# Shaping a minibinder against an Adlercreutzia hydrolase

The target is an alpha/beta fold hydrolase from Adlercreutzia, and the sequence used here may be a single domain of the protein. The site is a mostly helical surface, with aromatic and other hydrophobic side chains bordered by charged ones.

Target sequence: MLVGQSMGGYVAQVFDVLFPGRARGIVSVDSAPLGRDYYKRWELACLPFVTRMFYLYPWETLKKTSAEGNAATPEGRAIMSSILAGYEKDEYCRLSAHGFAMLADVVRSDEYAEPTAALVLIVGELDRTGFIRKYNELWSARTGLPIRWIEGAAHNANADNPAAVNAVIEEALAGGN

The starting minibinder, 64 residues long: MVVILLPSGKIEHPDERYRGKNVKALVFPDDDNAVVVFDDGSSVTYNEDDEEDFDEFVDLLDSL

Predicted structure:
Amino acid sequence: MLVGQSMGGYVAQVFDVLFPGRARGIVSVDSAPLGRDYYKRWELACLPFVTRMFYLYPWETLKKTSAEGNAATPEGRAIMSSILAGYEKDEYCRLSAHGFAMLADVVRSDEYAEPTAALVLIVGELDRTGFIRKYNELWSARTGLPIRWIEGAAHNANADNPAAVNAVIEEALAGGN
Amino acid sequence: MVVILLPSGKIEHPDERYRGKNVKALVFPDDDNAVVVFDDGSSVTYNEDDEEDFDEFVDLLDSL
């Protein structure tokens, strides 16, 4: 069982396509599908820009905006702030740039569109990050899989409501074991 | 509708539509259009089905 939040969900899907049958399932937390048909070309064009957008922010503003955008609860925001405090701005922006560039390349290739592992879709009810909500609604509609909405949670649902996220993961492990 | 706010969107570009302005926001009102909103309240709309518009939008992003 692979559990991935946001970029971690992209990594889990690529792993399953490259090594089919190795993972019993994927739990996607506030992530997105990798099929080209989920994305408008404007949305793909924005991915490299996100890095340059990060450089436009003063570092203290970027940290605050990222924490408030990624988490809805005081506890979730504290976790995000602690994680961000461990970075220098340039390091954070370069790592983010690599992640978004790789996502754009992966989606454009259309080679990772169909993971074979059983899939669980988790989305924070308050997640307004980019197009994540739209992509998960399309993903659900095309696969027939329900979205497990996490009450009170934004983009980092595992930080905002770990009990609700853990309950979904435990349910998936019980069904897969 | 998706909105991306910019804290500072200074642009250096020869196009007169951008001259003397900062980009305040990128707005995606629907699947077919991208809108660049400037700090003076003016905007430019790019349609996805227009290849020149797509190229201009990408060129704008590269100029930020």

At the outset, the binder's helix lies against the target's R41, W42, A45, C46 and F49. Its strands and loops reach the target's M53, L56, Y57, G130 and F131. Salt bridges link binder D31 to target K134 and binder E51 to target R41.

Every structure and binding outcome here is computed, not measured. Each design is made from the best one so far, the incumbent, and compared with it.

## 1. Y46F

As far as predicted binding goes, Y46F is neutral. The binder's Y46, on strand 4, rests against the target's W42, while phenylalanine, which lacks the hydroxyl, only grazes it. Binder A34 picks up contact with W42, perhaps compensating, and binder L61 shifts from the target's A45 to C46. The starting design remains the incumbent.

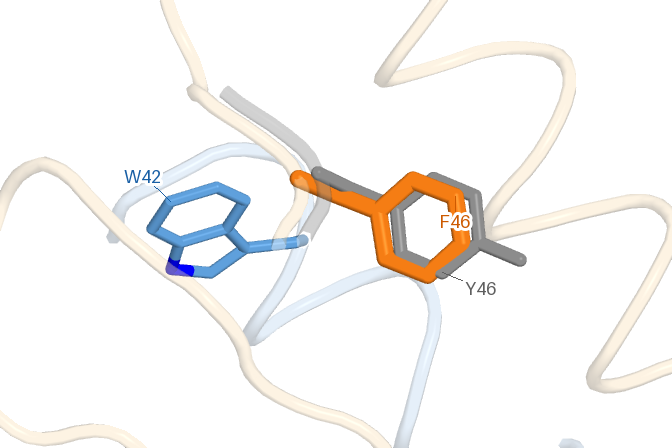
Y46F beside the target's W42, with the old side chain in gray, the new one in orange and the target in blue. The close-ups each come from a single predicted structure, whose polar contacts are dashed; a bond that most other predictions lack is treated as absent in the text.

## 2. Y46W

The computed result for Y46W is essentially unaltered binding. Tryptophan lies against the target's W42 as tyrosine does, and binder A34 again joins in. A larger ring seems to offer no advantage here, so the tyrosine stays.

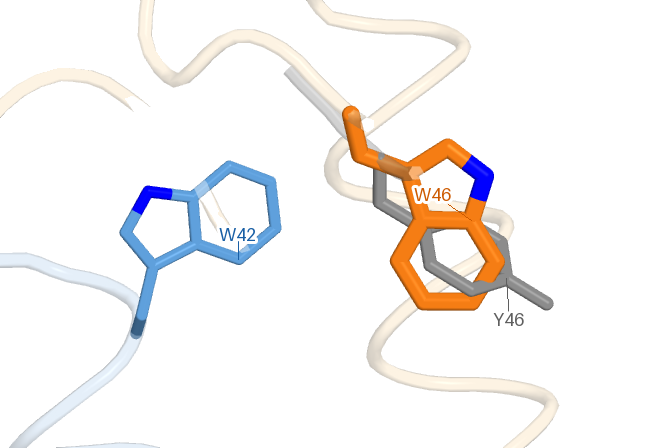
Y46W next to the target's W42.

## 3. D53E

The predicted outcome of D53E is no real change in binding. The aspartate, on the binder's helix, only brushes the target's W42, and the longer glutamate finds no lasting partner. Binder Y46 loses its packing against W42, and binder E48 loses a backbone hydrogen bond to target R41, both without evident cost. The mutation is not kept.

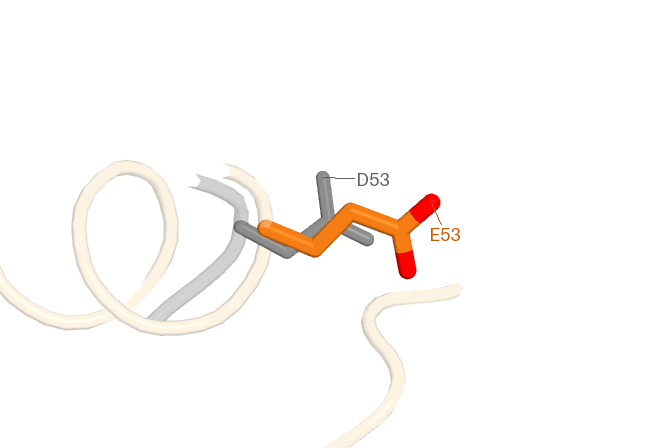
D53E, with no target residue near enough to be drawn.

## 4. V2L

For modelled binding, V2L is neutral. Valine on the binder's first strand touches the target's G130 and F131, whereas leucine keeps only F131. Elsewhere, binder E48 gains a hydrogen bond to target W42, and binder L61 reaches target C46. These changes may cancel out, and the incumbent stands.

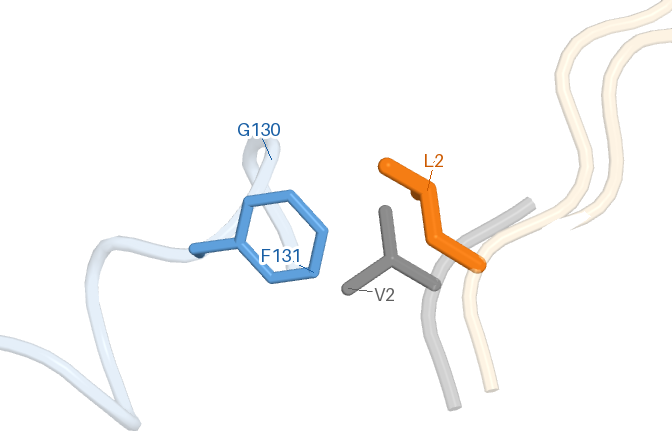
V2L with the target's G130 and F131.

## 5. D32E

Computed binding is about the same with D32E. Either acid at this binder loop position only skims the target's W42, so the extra methylene appears to have little to do. Binder L61 again gains contact with target C46, but the mutation is left behind.

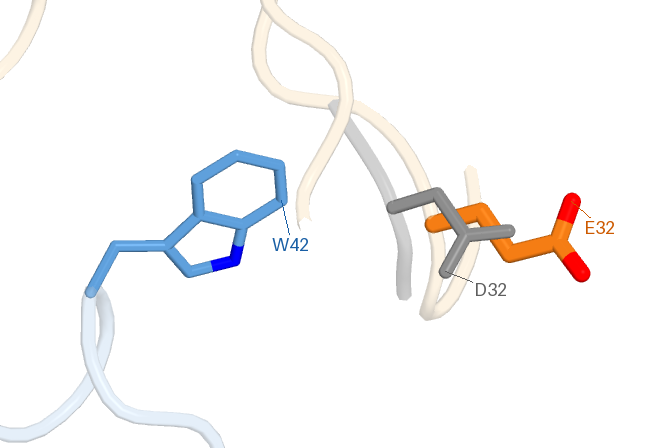
D32E near the target's W42.

## 6. S8I

The outcome of S8I is a predicted gain in binding. The mutated residue's own contacts do not explain it: the loop serine grazes the target's L56, and isoleucine has no consistent contact at all.

The differences lie elsewhere. Binder I11 now meets target L56, binder A34 takes over from Y46 against target W42, and binder L61 meets target C46. Of the new contacts, only the one made by I11 is absent from the earlier neutral designs, so the bulky, branched isoleucine may help by favoring a loop shape that presents I11 to the target. S8I is carried forward.

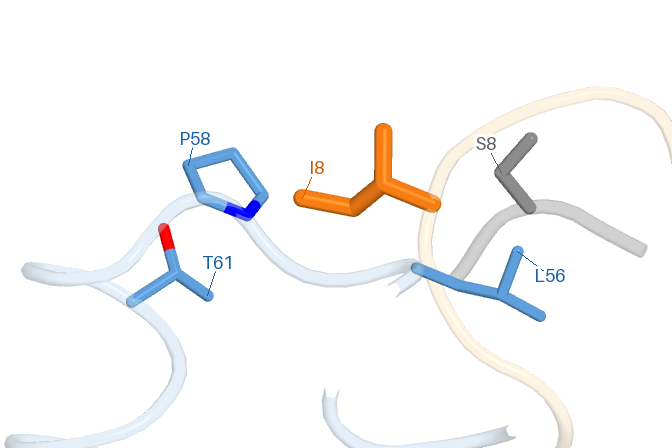
S8I with the target's L56, P58 and T61.

## 7. L5Q+P7S+D49E

In terms of predicted binding, L5Q+P7S+D49E is detrimental. The binder's loop residue P7 sits against the target's L56 and Y57, and L5 on strand 1 lightly touches target M53 and Y57. Neither polar replacement holds a contact. At binder loop position 49, both acids merely brush target R41.

Binder I11 also leaves target L56, and binder L26 leaves target F49. Lost hydrophobic packing is a plausible cause, though no single mutation can be blamed. The S8I design remains the incumbent.

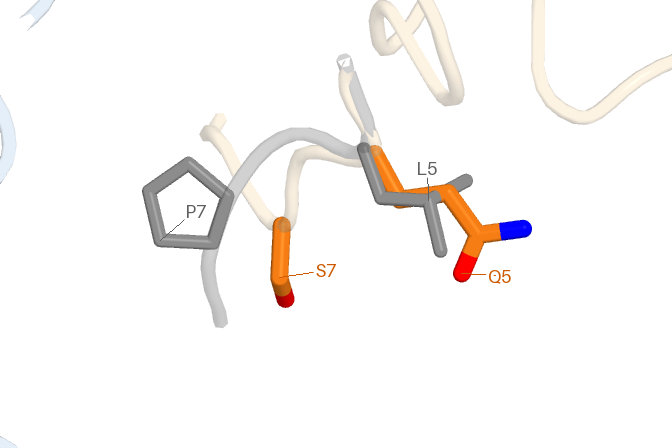
P7S and L5Q, with the old binder overlaid on the new pose and no target residue close enough to draw.

## 8. L64V

Computed for L64V: much tighter binding to the target. Leucine at the binder's C terminus contacts the target's F49. Valine keeps that contact and adds target R52, while binder K10 settles against target L56.

Arginine and lysine both have hydrocarbon stems that can pack against nonpolar groups. The shorter valine may fit better beside the target's F49 ring and R52 stem, although the contact changes are modest for so large an effect. L64V joins S8I in the incumbent.

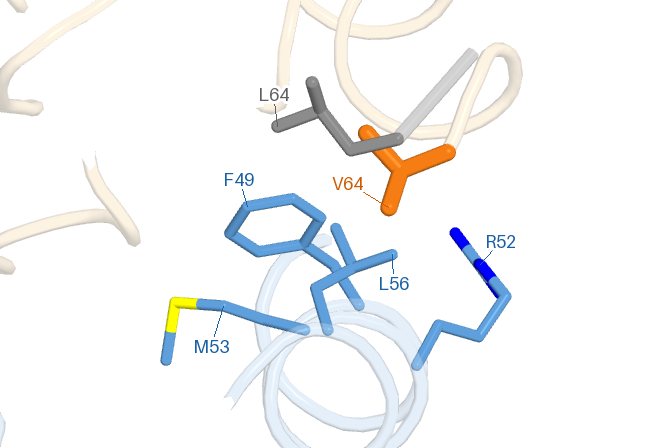
L64V among the target's F49, R52, M53 and L56.

## 9. V23M

V23M brings a predicted loss of binding. Valine in this binder loop has no stable contact with the target, and methionine only just reaches the target's F49. Meanwhile the binder's I4, K10 and V64 lose their packing against the target's M53, L56 and R52, respectively. The longer side chain may unsettle the surrounding fit while adding little of its own, and it is dropped.

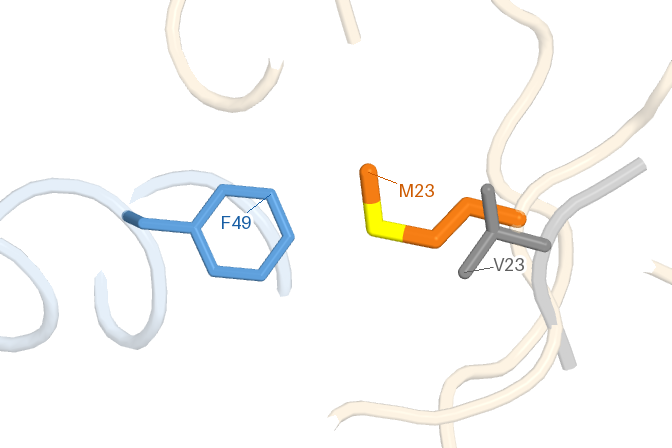
V23M beside the target's F49.

## 10. I11V+A34V+V58D

Where modelled binding is concerned, I11V+A34V+V58D is strongly detrimental. Shortening the binder's loop residue I11 removes its contact with target L56. On strand 3, valine at position 34 meets target W42 just as alanine does. On the helix, position 58 still grazes target A45, but now puts a charge near a nonpolar surface.

The binder's I4, K10 and V64 lose the same contacts as in design 9. New packing of binder F54 against target A45, and binder V64 against target M53, does not make up the difference. Uncovering L56 and adding the charge could both contribute. None of these mutations is kept.

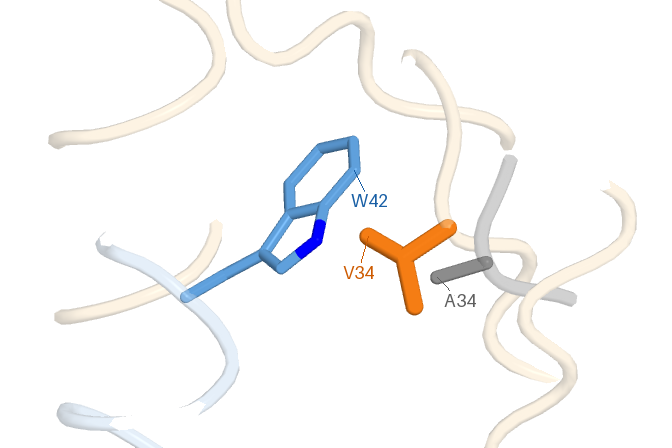
A34V against the target's W42.

## 11. V2F+I4V+Y46M

The computed result for V2F+I4V+Y46M is much weaker binding. The mutated residues offer little explanation. On the binder's strand 1, F2 retains the target's G130 and F131, and V4 retains target M53. On strand 4, M46 packs against target W42, which the incumbent's tyrosine only brushes.

Elsewhere, binder F54 gains target A45, but binder P7 loses target M53 and binder K10 loses target L56. The changed side-chain sizes may shift the binder enough to loosen that loop. The incumbent is unchanged.

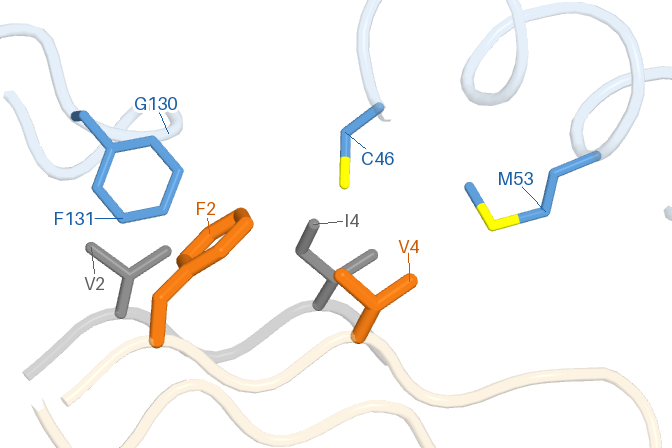
V2F and I4V with the target's C46, M53, G130 and F131.

## 12. P7Y

The predicted outcome of P7Y is a large loss of binding. In the incumbent, this loop proline nestles against the target's M53, L56 and Y57, whereas tyrosine makes only glancing contact with Y57. Binder I4 also loses target M53, and binder K10 and I11 both lose target L56.

Proline's compact ring restricts the backbone, so it probably both fits this patch and holds its neighbors in place. The proline stays.

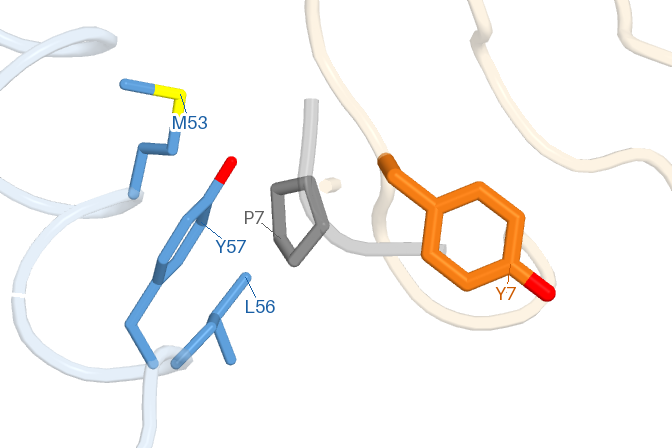
P7Y with the target's M53, L56 and Y57.

## 13. L5P+E48D+F54Y

As far as predicted binding goes, L5P+E48D+F54Y is beneficial. On the binder's strand 1, L5 makes a backbone hydrogen bond to target Y57, while proline only skims target M53 and Y57. At binder loop position 48, aspartate keeps the salt bridge and backbone hydrogen bond to target R41 and the contact with target W42, but gives up packing against R41. On the helix, binder Y54 covers R41 and W42 as phenylalanine does. Binder I4 loses target M53.

These contacts do not account for the gain. Proline and the shorter acid may reduce flexibility, and a tyrosine hydroxyl may suit the polar surroundings of an arginine, but none is tested alone. All three mutations enter the incumbent.

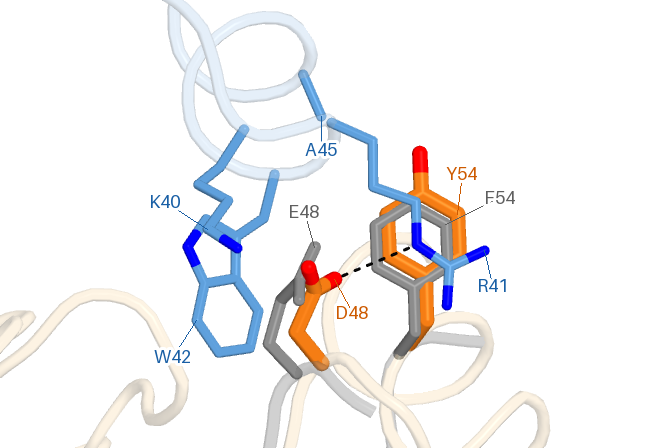
E48D and F54Y with the target's K40, R41, W42 and A45.

## 14. P7V

Computed binding is far weaker with P7V. Valine touches the target's Y57 and makes a backbone hydrogen bond to it, but lacks proline's contacts with target M53 and L56. Binder K10 and I11 come away from L56 too, and binder F57 loses target C46.

New contacts from binder I8 to target Y57 and binder V64 to target M53 do not rescue it. Since a small hydrophobic residue fares badly just as a large aromatic one does, proline's particular geometry seems to matter. The incumbent keeps P7.

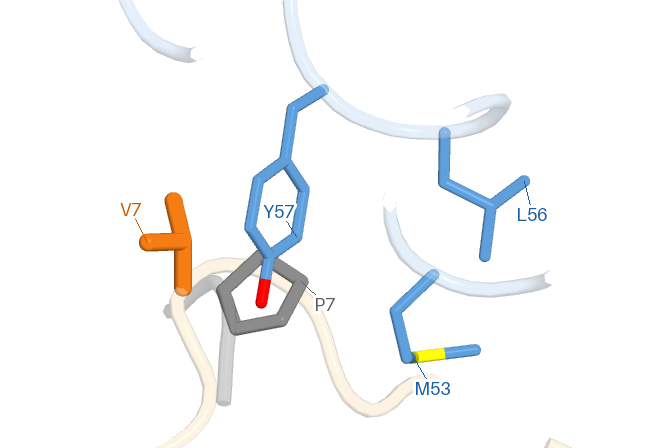
P7V with the target's M53, L56 and Y57.

## 15. E51D

E51D produces no real change in predicted binding. Both acids at this position on the binder's helix form a salt bridge with the target's R41, whose flexible side chain can probably accommodate either length. The glutamate is retained.

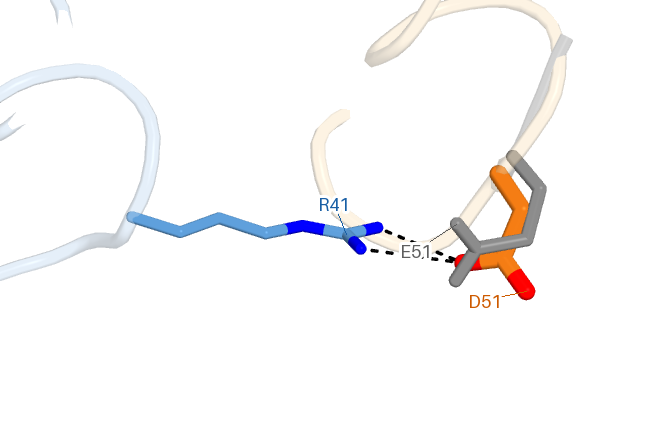
E51D beside the target's R41.

## The best design and what this target wants

The best overall is design 13, which carries L5P+S8I+E48D+F54Y+L64V. It is predicted to bind far better than the start, and its interface is modelled with confidence.

Final sequence: MVVIPLPIGKIEHPDERYRGKNVKALVFPDDDNAVVVFDDGSSVTYNDDDEEDYDEFVDLLDSV

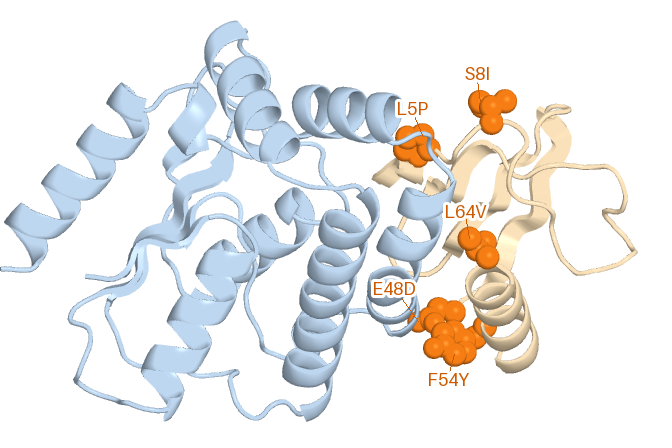
The whole final complex, with the target in pale blue, the binder in pale orange and side chains that differ from the start as orange spheres.

The predictions most consistently favor a binder loop that covers the target's M53, L56 and Y57. That means proline at binder position 7, with K10 and I11 against L56 and isoleucine at position 8 apparently helping indirectly. Every design predicted to bind worse loses some contact with L56. Nearby, the target's F49 takes hydrophobic side chains from binder positions 6, 11, 26, 61 and 64. Valine is strongly favored over leucine at 64, where it also meets target R52, the salt-bridge partner of binder D62.

Around the target's W42, the favored design places aromatic residues at binder positions 28, 54 and 57, along with the small A34. Acids at binder positions 48 and 51 pair with target R41, and binder D31 pairs with target K134. Binder position 2 can meet target F131 with either valine or leucine, and position 46 accepts tyrosine, phenylalanine or tryptophan.

The predictions argue against replacing the binder's P7 or putting methionine at position 23. Shortening I11, adding a charge at 58 and resizing side chains on strand 1 deserve caution, though the evidence against them comes only from combined mutations. Swapping one acid for another at binder positions 32, 51 or 53 makes little difference. Above all, the predictions favor keeping close hydrophobic packing over the target's F49 and L56.